# Exploring a nanobody interface with retinol-binding protein 5

The target is retinol-binding protein 5 from Bos taurus.

Target sequence: PPNLTGYYRFVSQKNLEDYLQALNVNMALRKIALLLKPDKEIDQRGNHMTVKTLSTFRNYVLEFEVGVEFEEDLRTVDGRKCQTIVTWEEEQLVCVQKGEVPNRGWRLWLEEEMLYQEVTARDAVCQCVFRKVK

Starting nanobody, numbered sequentially along the chain: QVQLQESGGGLVQPGGSLRLSCAASGFTFDNYLMSWVRQAPGEGREWVSSIFYNSGKPYYADSVKGRFTIARDNVKNTLYLLMDSLKSDDTAVYYCARDDFDTGETSWGQGTQVTVSS

This is the structural model for those sequences.
Amino acid sequence: PPNLTGYYRFVSQKNLEDYLQALNVNMALRKIALLLKPDKEIDQRGNHMTVKTLSTFRNYVLEFEVGVEFEEDLRTVDGRKCQTIVTWEEEQLVCVQKGEVPNRGWRLWLEEEMLYQEVTARDAVCQCVFRKVK
Amino acid sequence: QVQLQESGGGLVQPGGSLRLSCAASGFTFDNYLMSWVRQAPGEGREWVSSIFYNSGKPYYADSVKGRFTIARDNVKNTLYLLMDSLKSDDTAVYYCARDDFDTGETSWGQGTQVTVSS
């Protein structure tokens, strides 16, 4: 599988507010989220991965084993818990977040120095782009 | 029980200033994100500004940045919005809001009317 280890600085987002609305995130938090430019930090050691989303407002740290289902605590995102599994589909790291919200998950992949993330919930699709800086 | 009571609205000419206040009770004020949201006649609610307790960092909508200042007084349990350089577009009912991260619910005051008219 590809090695995603690195520090990535925010470049852009598209449809983030639609994604947050699909999760029923309240208005103030949605608007604040649109102003944040979170970085990503990824540490990949074989199948053990830590993916950090870092901002001046709040950090989210996800640690998991690829292919092993776990309970994900999303209280700081939308107040929910999910049964989550992350797997490789070719060059993409693919996450399925099973729970109350249908079609919830994300994909991460690296193309040259750019890390792409697609996050989905219900019929919303948000695309985020980050640039590798370390 | 969460209570939010706005005051300080009124009629002001373009270019004028107002200070809105929101008296809060029934919860530990110091631990919550507090916001101002406004609603013009016939329109949806528009987020104006928020201030987070643990950092004290303010956030503003682009439409008010540089003209409005949000502040909080944790001793008096009061949220403020200092509005300068008011425009007719600022005419709206202004609501104080508290967001509960654990439940995802927002608590609202009843609002205070701001009218900017020549």
């Amino acid at each position: 599988p590809p090695n995603l280890t690195g520090y990535y600085r925010f470049v852009s987002q598209k449809n983030l507010e639609d994604y947050l609305q699909a999760l029923n995130v309240n208005m103030a938090l949605r608007k604040i989220a649109l102003l944040l430019k979170p970085d990503k930090e990824i540490d990949q050691r074989g199948n053990h991965m830590t993916v950090k989303t870092l901002s001046t407002f709040r950090n989210y740290v996800l640690e998991f084993e690829v292919g092993v289902e776990f309970e994900e605590d999303l209280r700081t995102v939308d107040g929910r818990k999910c049964q989550t599994i992350v797997t490789w589909e070719e060059e993409q790291l693919v996450c399925v977040q099973k729970g109350e919200v249908p079609n919830r998950g994300w994909r991460l992949w690296l193309e040259e120095e750019m890390l792409y993330q697609e996050v989905t919930a219900r019929d919303a699709v948000c695309q985020c782009v980050f640039r590798k800086v370390k | 029980q969460v209570q939010l009571q706005e005051s300080g609205g009124g009629l002001v000419q373009p270019g004028g200033s107002l200070r809105l206040s929101c008296a809060a009770s029934g919860f530990t004020f110091d631990n919550y994100l507090m916001s101002w949201v406004r609603q013009a006649p016939g329109e949806g609610r528009e987020w104006v500004s928020s201030i987070f307790y643990n950092s004290g960092k303010p956030y503003y909508a682009d439409s008010v940045k540089g003209r409005f200042t949000i502040a909080r007084d944790n001793v008096k349990n009061t949220l403020y919005l200092l509005m300068d350089s008011l425009k007719s577009d600022d005419t709206a009912v202004y609501y104080c809001a508290r967001d509960d991260f654990d439940t995802g619910e927002t608590s609202w005051g009843q609002g205070t009317q701001v009218t900017v008219s020549s």

All structures and binding effects described here come from computational prediction rather than measurement.

## 1. What does p.Lys57Gln do in CDR2?

This substitution is predicted to leave binding about level with the starting design, our initial baseline. The binder's Lys57 only grazes target Thr56, and the shorter, neutral glutamine makes no lasting contact. The positive charge seems to contribute little, and the baseline keeps its lysine.

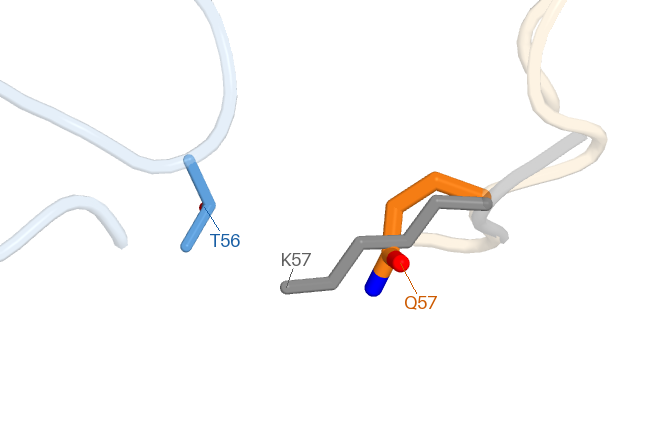
A close-up of p.Lys57Gln near target Thr56, with the old side chain in gray, the new one in orange and the target in blue. Only one of the repeated predictions is pictured each time, with dashes for its possible hydrogen bonds; the text follows the consensus of the predictions, so the two can differ.

## 2. Does the extra length of p.Asp102Glu matter?

Expected affinity hardly changes. Glutamate carries the same negative charge on a longer side chain, but neither residue at this CDR3 position engages the target steadily. Asp102 stays.

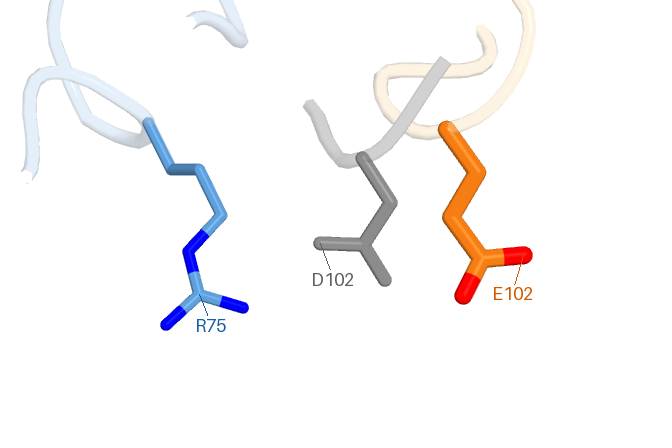
The p.Asp102Glu substitution with target Arg75.

## 3. How does CDR3 respond to p.Asp99His?

The variant is predicted to diminish binding sharply and is dropped. In the baseline, binder Asp99 rests against Asn26 in a target loop and hydrogen-bonds to it. With histidine, the complex cannot be modelled reliably. A plausible reading is that the bulkier ring cannot replace a compact carboxylate as the partner for this asparagine.

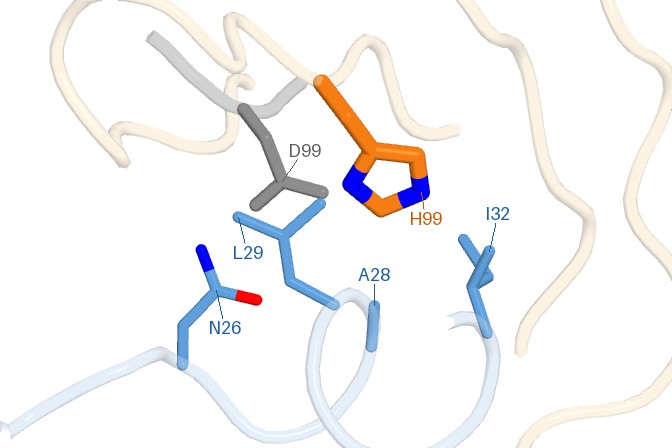
The p.Asp99His substitution beside target Asn26, Ala28, Leu29 and Ile32.

## 4. What changes with p.Lys57Arg?

Predicted binding stays much the same. Where the binder's lysine merely brushes target Thr56, arginine lies against it and hydrogen-bonds to its backbone. An added hydrogen bond need not bring a net gain, perhaps because it replaces bonds to water. The baseline is unchanged.

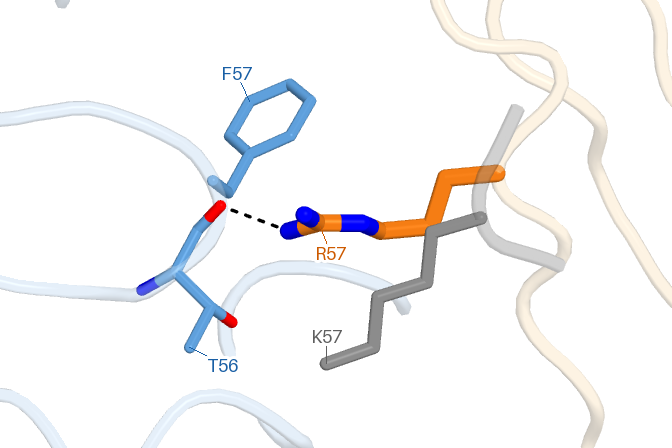
The p.Lys57Arg substitution near target Thr56 and Phe57.

## 5. What happens when p.Tyr59Arg swaps a ring for a charge?

This swap is expected to reduce affinity greatly. Tyr59, in CDR2, sits against Ile32 and Leu35 on a target helix, whereas the arginine variant has no dependable placement on the target. These hydrophobic side chains probably suit an aromatic face better than a flexible, charged group. Tyr59 remains.

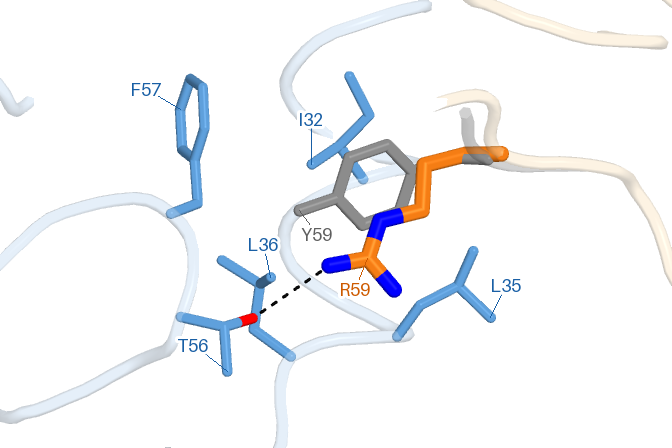
The p.Tyr59Arg substitution with target Ile32, Leu35, Leu36, Thr56 and Phe57.

## 6. How does the more hydrophobic p.Ser50Val fare?

It is predicted to diminish binding severely, so serine stays. Ser50 in CDR2 touches target Ile32, which might seem a natural partner for valine. Yet the variant yields no trustworthy complex, suggesting that a branched side chain may be too bulky here.

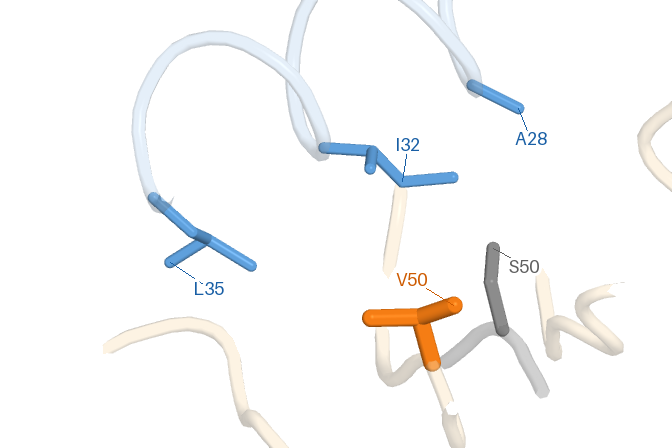
The p.Ser50Val substitution beside target Ala28, Ile32 and Leu35.

## 7. What comes of adding a side chain with p.Gly104His?

The substitution is predicted to boost binding, and this variant becomes the baseline. Gly104 in CDR3 only skims target Asn26. Histidine settles against target Val25 and Asp78 and hydrogen-bonds to the backbone of Gly79, while its own backbone bonds to Asn26. Its ring offers both packing surface and polar nitrogens, which likely lets it engage a region that glycine cannot reach.

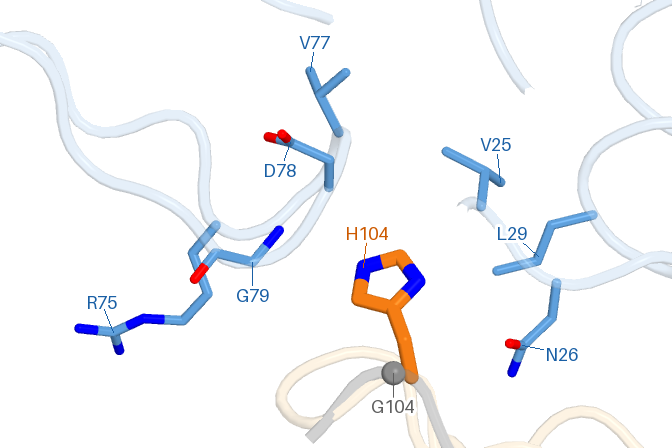
The p.Gly104His substitution among target residues including Val25, Asn26, Asp78 and Gly79.

## 8. What is the effect of an acid at p.Ser50Asp?

Aspartate is expected to reduce affinity steeply and is not kept. The binder's serine lies against target Ile32, but with aspartate no convincing bound arrangement emerges. The likely difficulty is a larger side chain, as with valine, along with the cost of burying a charge beside a hydrophobic residue.

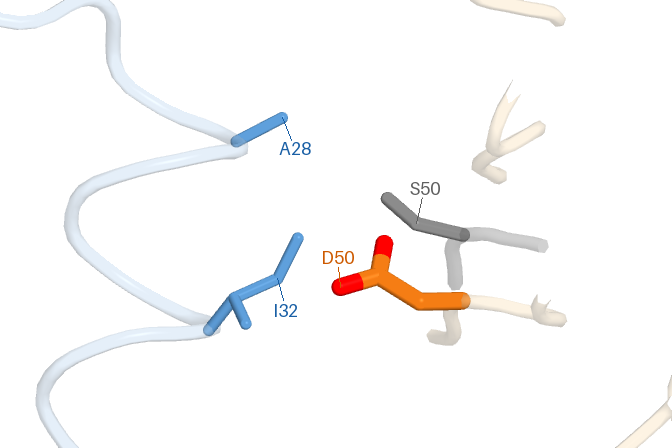
The p.Ser50Asp substitution with target Ala28 and Ile32.

## 9. Does p.Asp102Glu behave differently alongside His104?

Predicted affinity is again essentially unchanged. In this baseline, binder Asp102 touches target Arg75, and glutamate turns that contact into a salt bridge. The binder's His104 also gains hydrogen bonds to the backbones of target Asn26 and Val77, while its Phe101 loses contact with target Phe57. The gains and the loss may offset each other. Asp102 is retained.

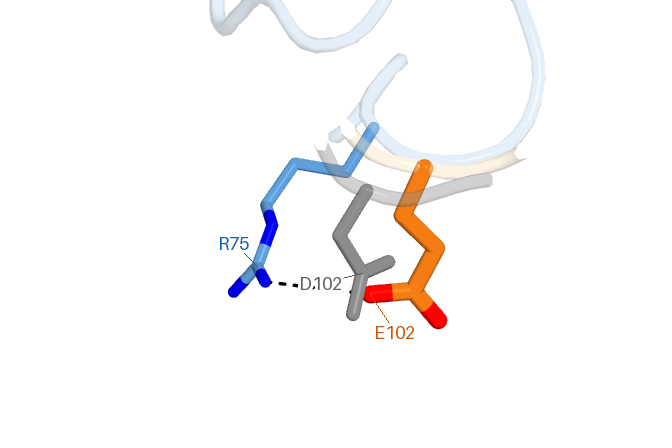
The p.Asp102Glu substitution shown beside target Arg75.

## 10. How does another CDR3 histidine, p.Thr106His, perform?

This one is predicted to diminish binding strongly. Binder Thr106 hydrogen-bonds to target Asn26, whereas histidine makes only glancing contact with it. Threonine's short, hydroxyl-bearing side chain apparently provides a geometry that the larger ring cannot reproduce, so the baseline keeps it.

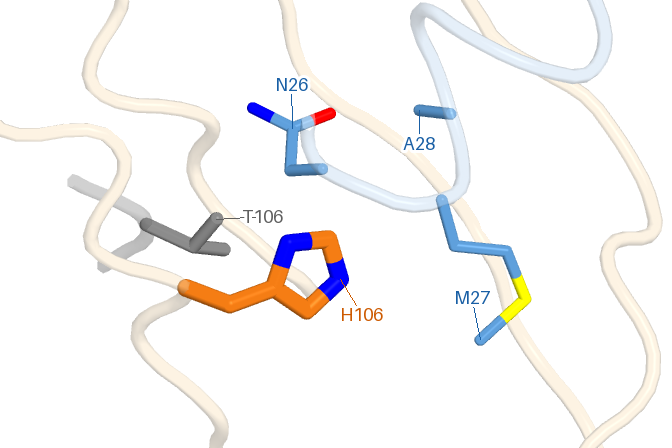
The p.Thr106His substitution near target Asn26, Met27 and Ala28.

## 11. What if p.Ser50Gly removes the side chain?

Removing it is expected to reduce affinity, though less drastically than valine or aspartate. Glycine gives up serine's contact with target Ile32. Elsewhere, binder Leu33 picks up target Ala28 and binder Phe52 picks up target Leu29, apparently without making up the difference. Serine stays, and seems to fill a small space without crowding it.

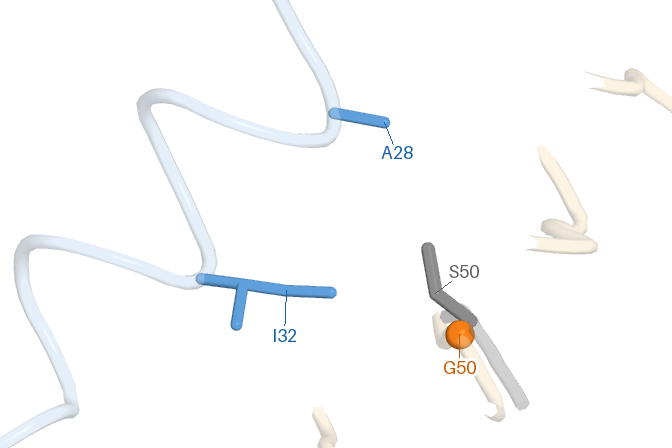
The p.Ser50Gly substitution beside target Ala28 and Ile32.

## 12. What does p.Phe101Leu do by going from aromatic to aliphatic?

Leucine is expected to enhance affinity and joins His104 in the baseline. Phe101 in CDR3 contacts target Leu29, Phe57 and Arg58, and leucine keeps Leu29 and Arg58. Meanwhile, binder Tyr59 takes up contact with target Phe57, and binder His104 gains a hydrogen bond to the backbone of target Arg75 and packing against Gly79. The smaller hydrophobic residue may let its neighbors settle more closely.

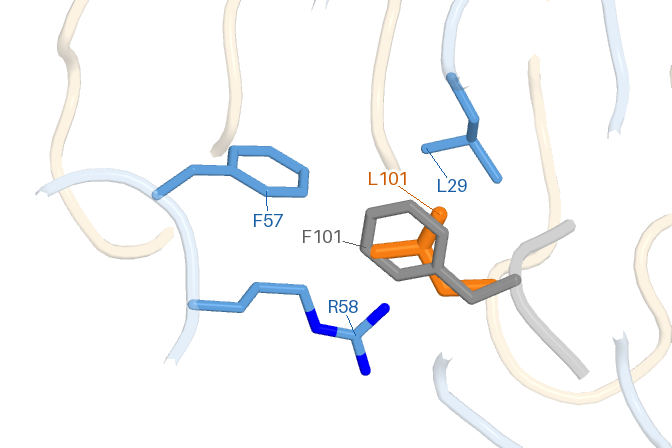
The p.Phe101Leu substitution with target Leu29, Phe57 and Arg58.

## 13. Is CDR2 sensitive to p.Pro58Thr?

There is little change in predicted binding. Neither proline nor threonine holds a contact with the target, and the backbone restraint of proline appears dispensable here. Pro58 stays in the baseline.

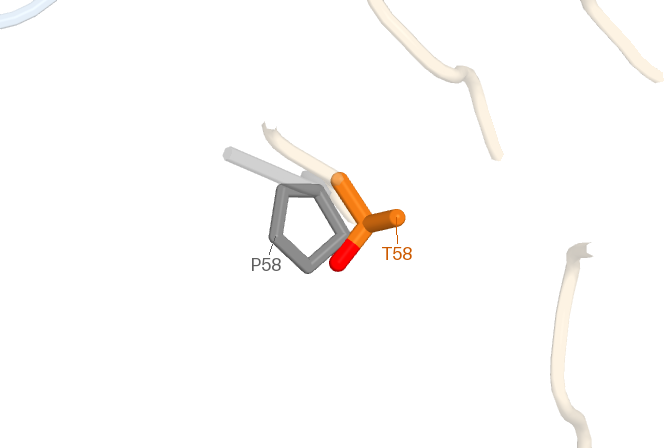
The p.Pro58Thr substitution, with no target residue near enough to draw.

## 14. How does the smaller ring of p.Tyr59His compare?

Histidine is predicted to diminish binding and is set aside. The binder's Tyr59 now spans target Ile32, Leu35 and Phe57, but histidine retains only Ile32. A smaller, more polar ring probably covers too little of this hydrophobic patch.

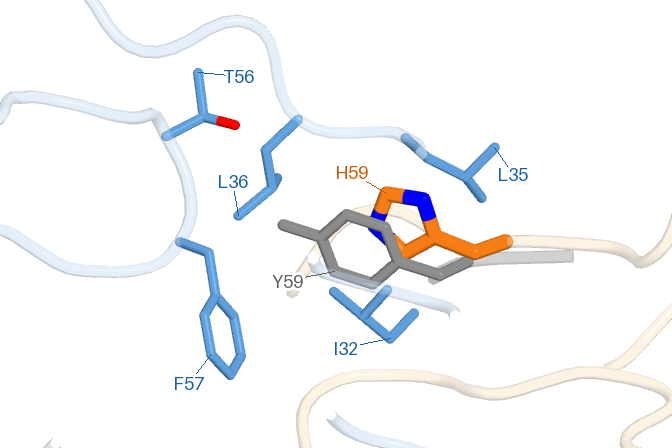
The p.Tyr59His substitution near target Ile32, Leu35, Leu36, Thr56 and Phe57.

## 15. What follows when p.Phe52Glu replaces a ring with an acid?

The change is predicted to boost binding, and it is carried into the baseline. At this CDR2 position, phenylalanine and glutamate both lean against target Phe57, so the contacts do not explain the gain. Glutamate might pack through its methylene groups while leaving its charge in water, but that is conjecture.

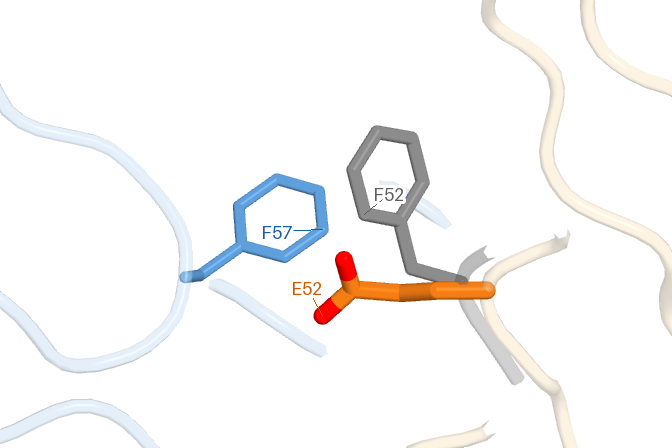
The p.Phe52Glu substitution beside target Phe57.

## 16. And what does an acid do at p.Tyr59Asp?

Here it is expected to reduce affinity dramatically, and tyrosine is kept. Binder Tyr59 covers target Ile32, Leu35 and Phe57, while the aspartate variant cannot be positioned with confidence. As with arginine and histidine, the likely problem is the loss of a broad, largely nonpolar surface.

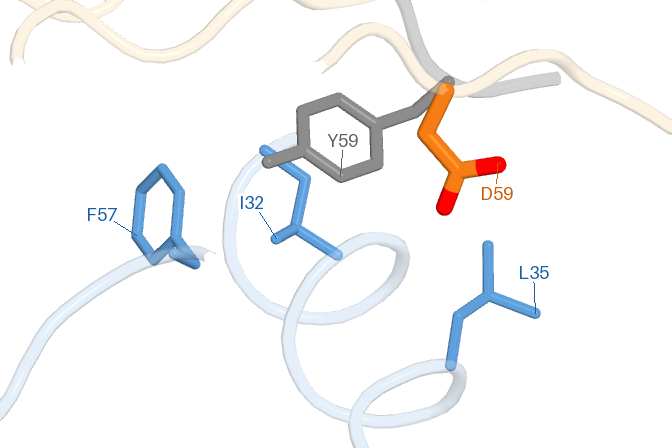
The p.Tyr59Asp substitution with target Ile32, Leu35 and Phe57.

## What does this target want from a binder?

The best design overall combines p.Phe52Glu, p.Phe101Leu and p.Gly104His. Together they are expected to enhance affinity greatly over the start, and the interface is modelled with confidence.

Final sequence: QVQLQESGGGLVQPGGSLRLSCAASGFTFDNYLMSWVRQAPGEGREWVSSIEYNSGKPYYADSVKGRFTIARDNVKNTLYLLMDSLKSDDTAVYYCARDDLDTHETSWGQGTQVTVSS

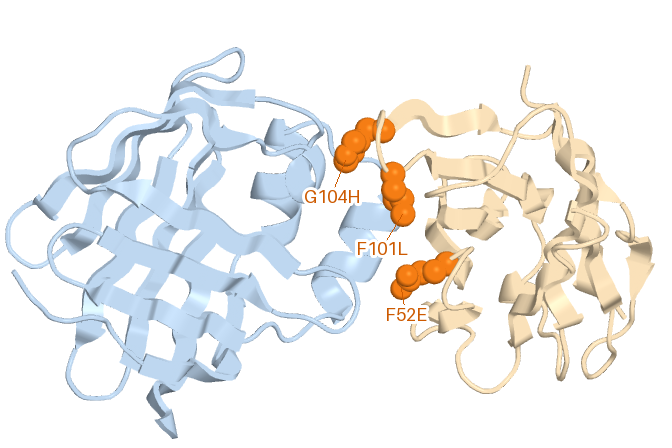
The whole final complex, with the target in pale blue, the binder in pale orange and side chains that differ from the start as orange spheres.

The predictions favor hydrophobic coverage of the target helix that carries Met27 to Leu35. The binder's framework Trp47 lies against target Met27, Ala28, Lys31 and Leu35, and its CDR1 Leu33 meets Leu29 and Ile32, although neither position is varied here. Binder position 59 does best with tyrosine's large aromatic ring, which links that helix to target Phe57. Among the residues tried, position 50 prefers a small serine, position 101 prefers leucine to phenylalanine, and position 52 prefers glutamate for reasons that remain unclear.

They also favor polar CDR3 partners around target Asn26, which hydrogen-bonds to binder Asp99, Thr106 and the backbone of His104. That histidine extends the interface to target Arg75, Asp78 and Gly79. The substitutions tried at binder positions 57, 58 and 102 make little predicted difference, even when they add a hydrogen bond or salt bridge.

On these predictions, a binder should avoid histidine in place of Asp99 or Thr106, a charged residue or smaller ring in place of Tyr59, and either enlarging or removing the side chain of Ser50.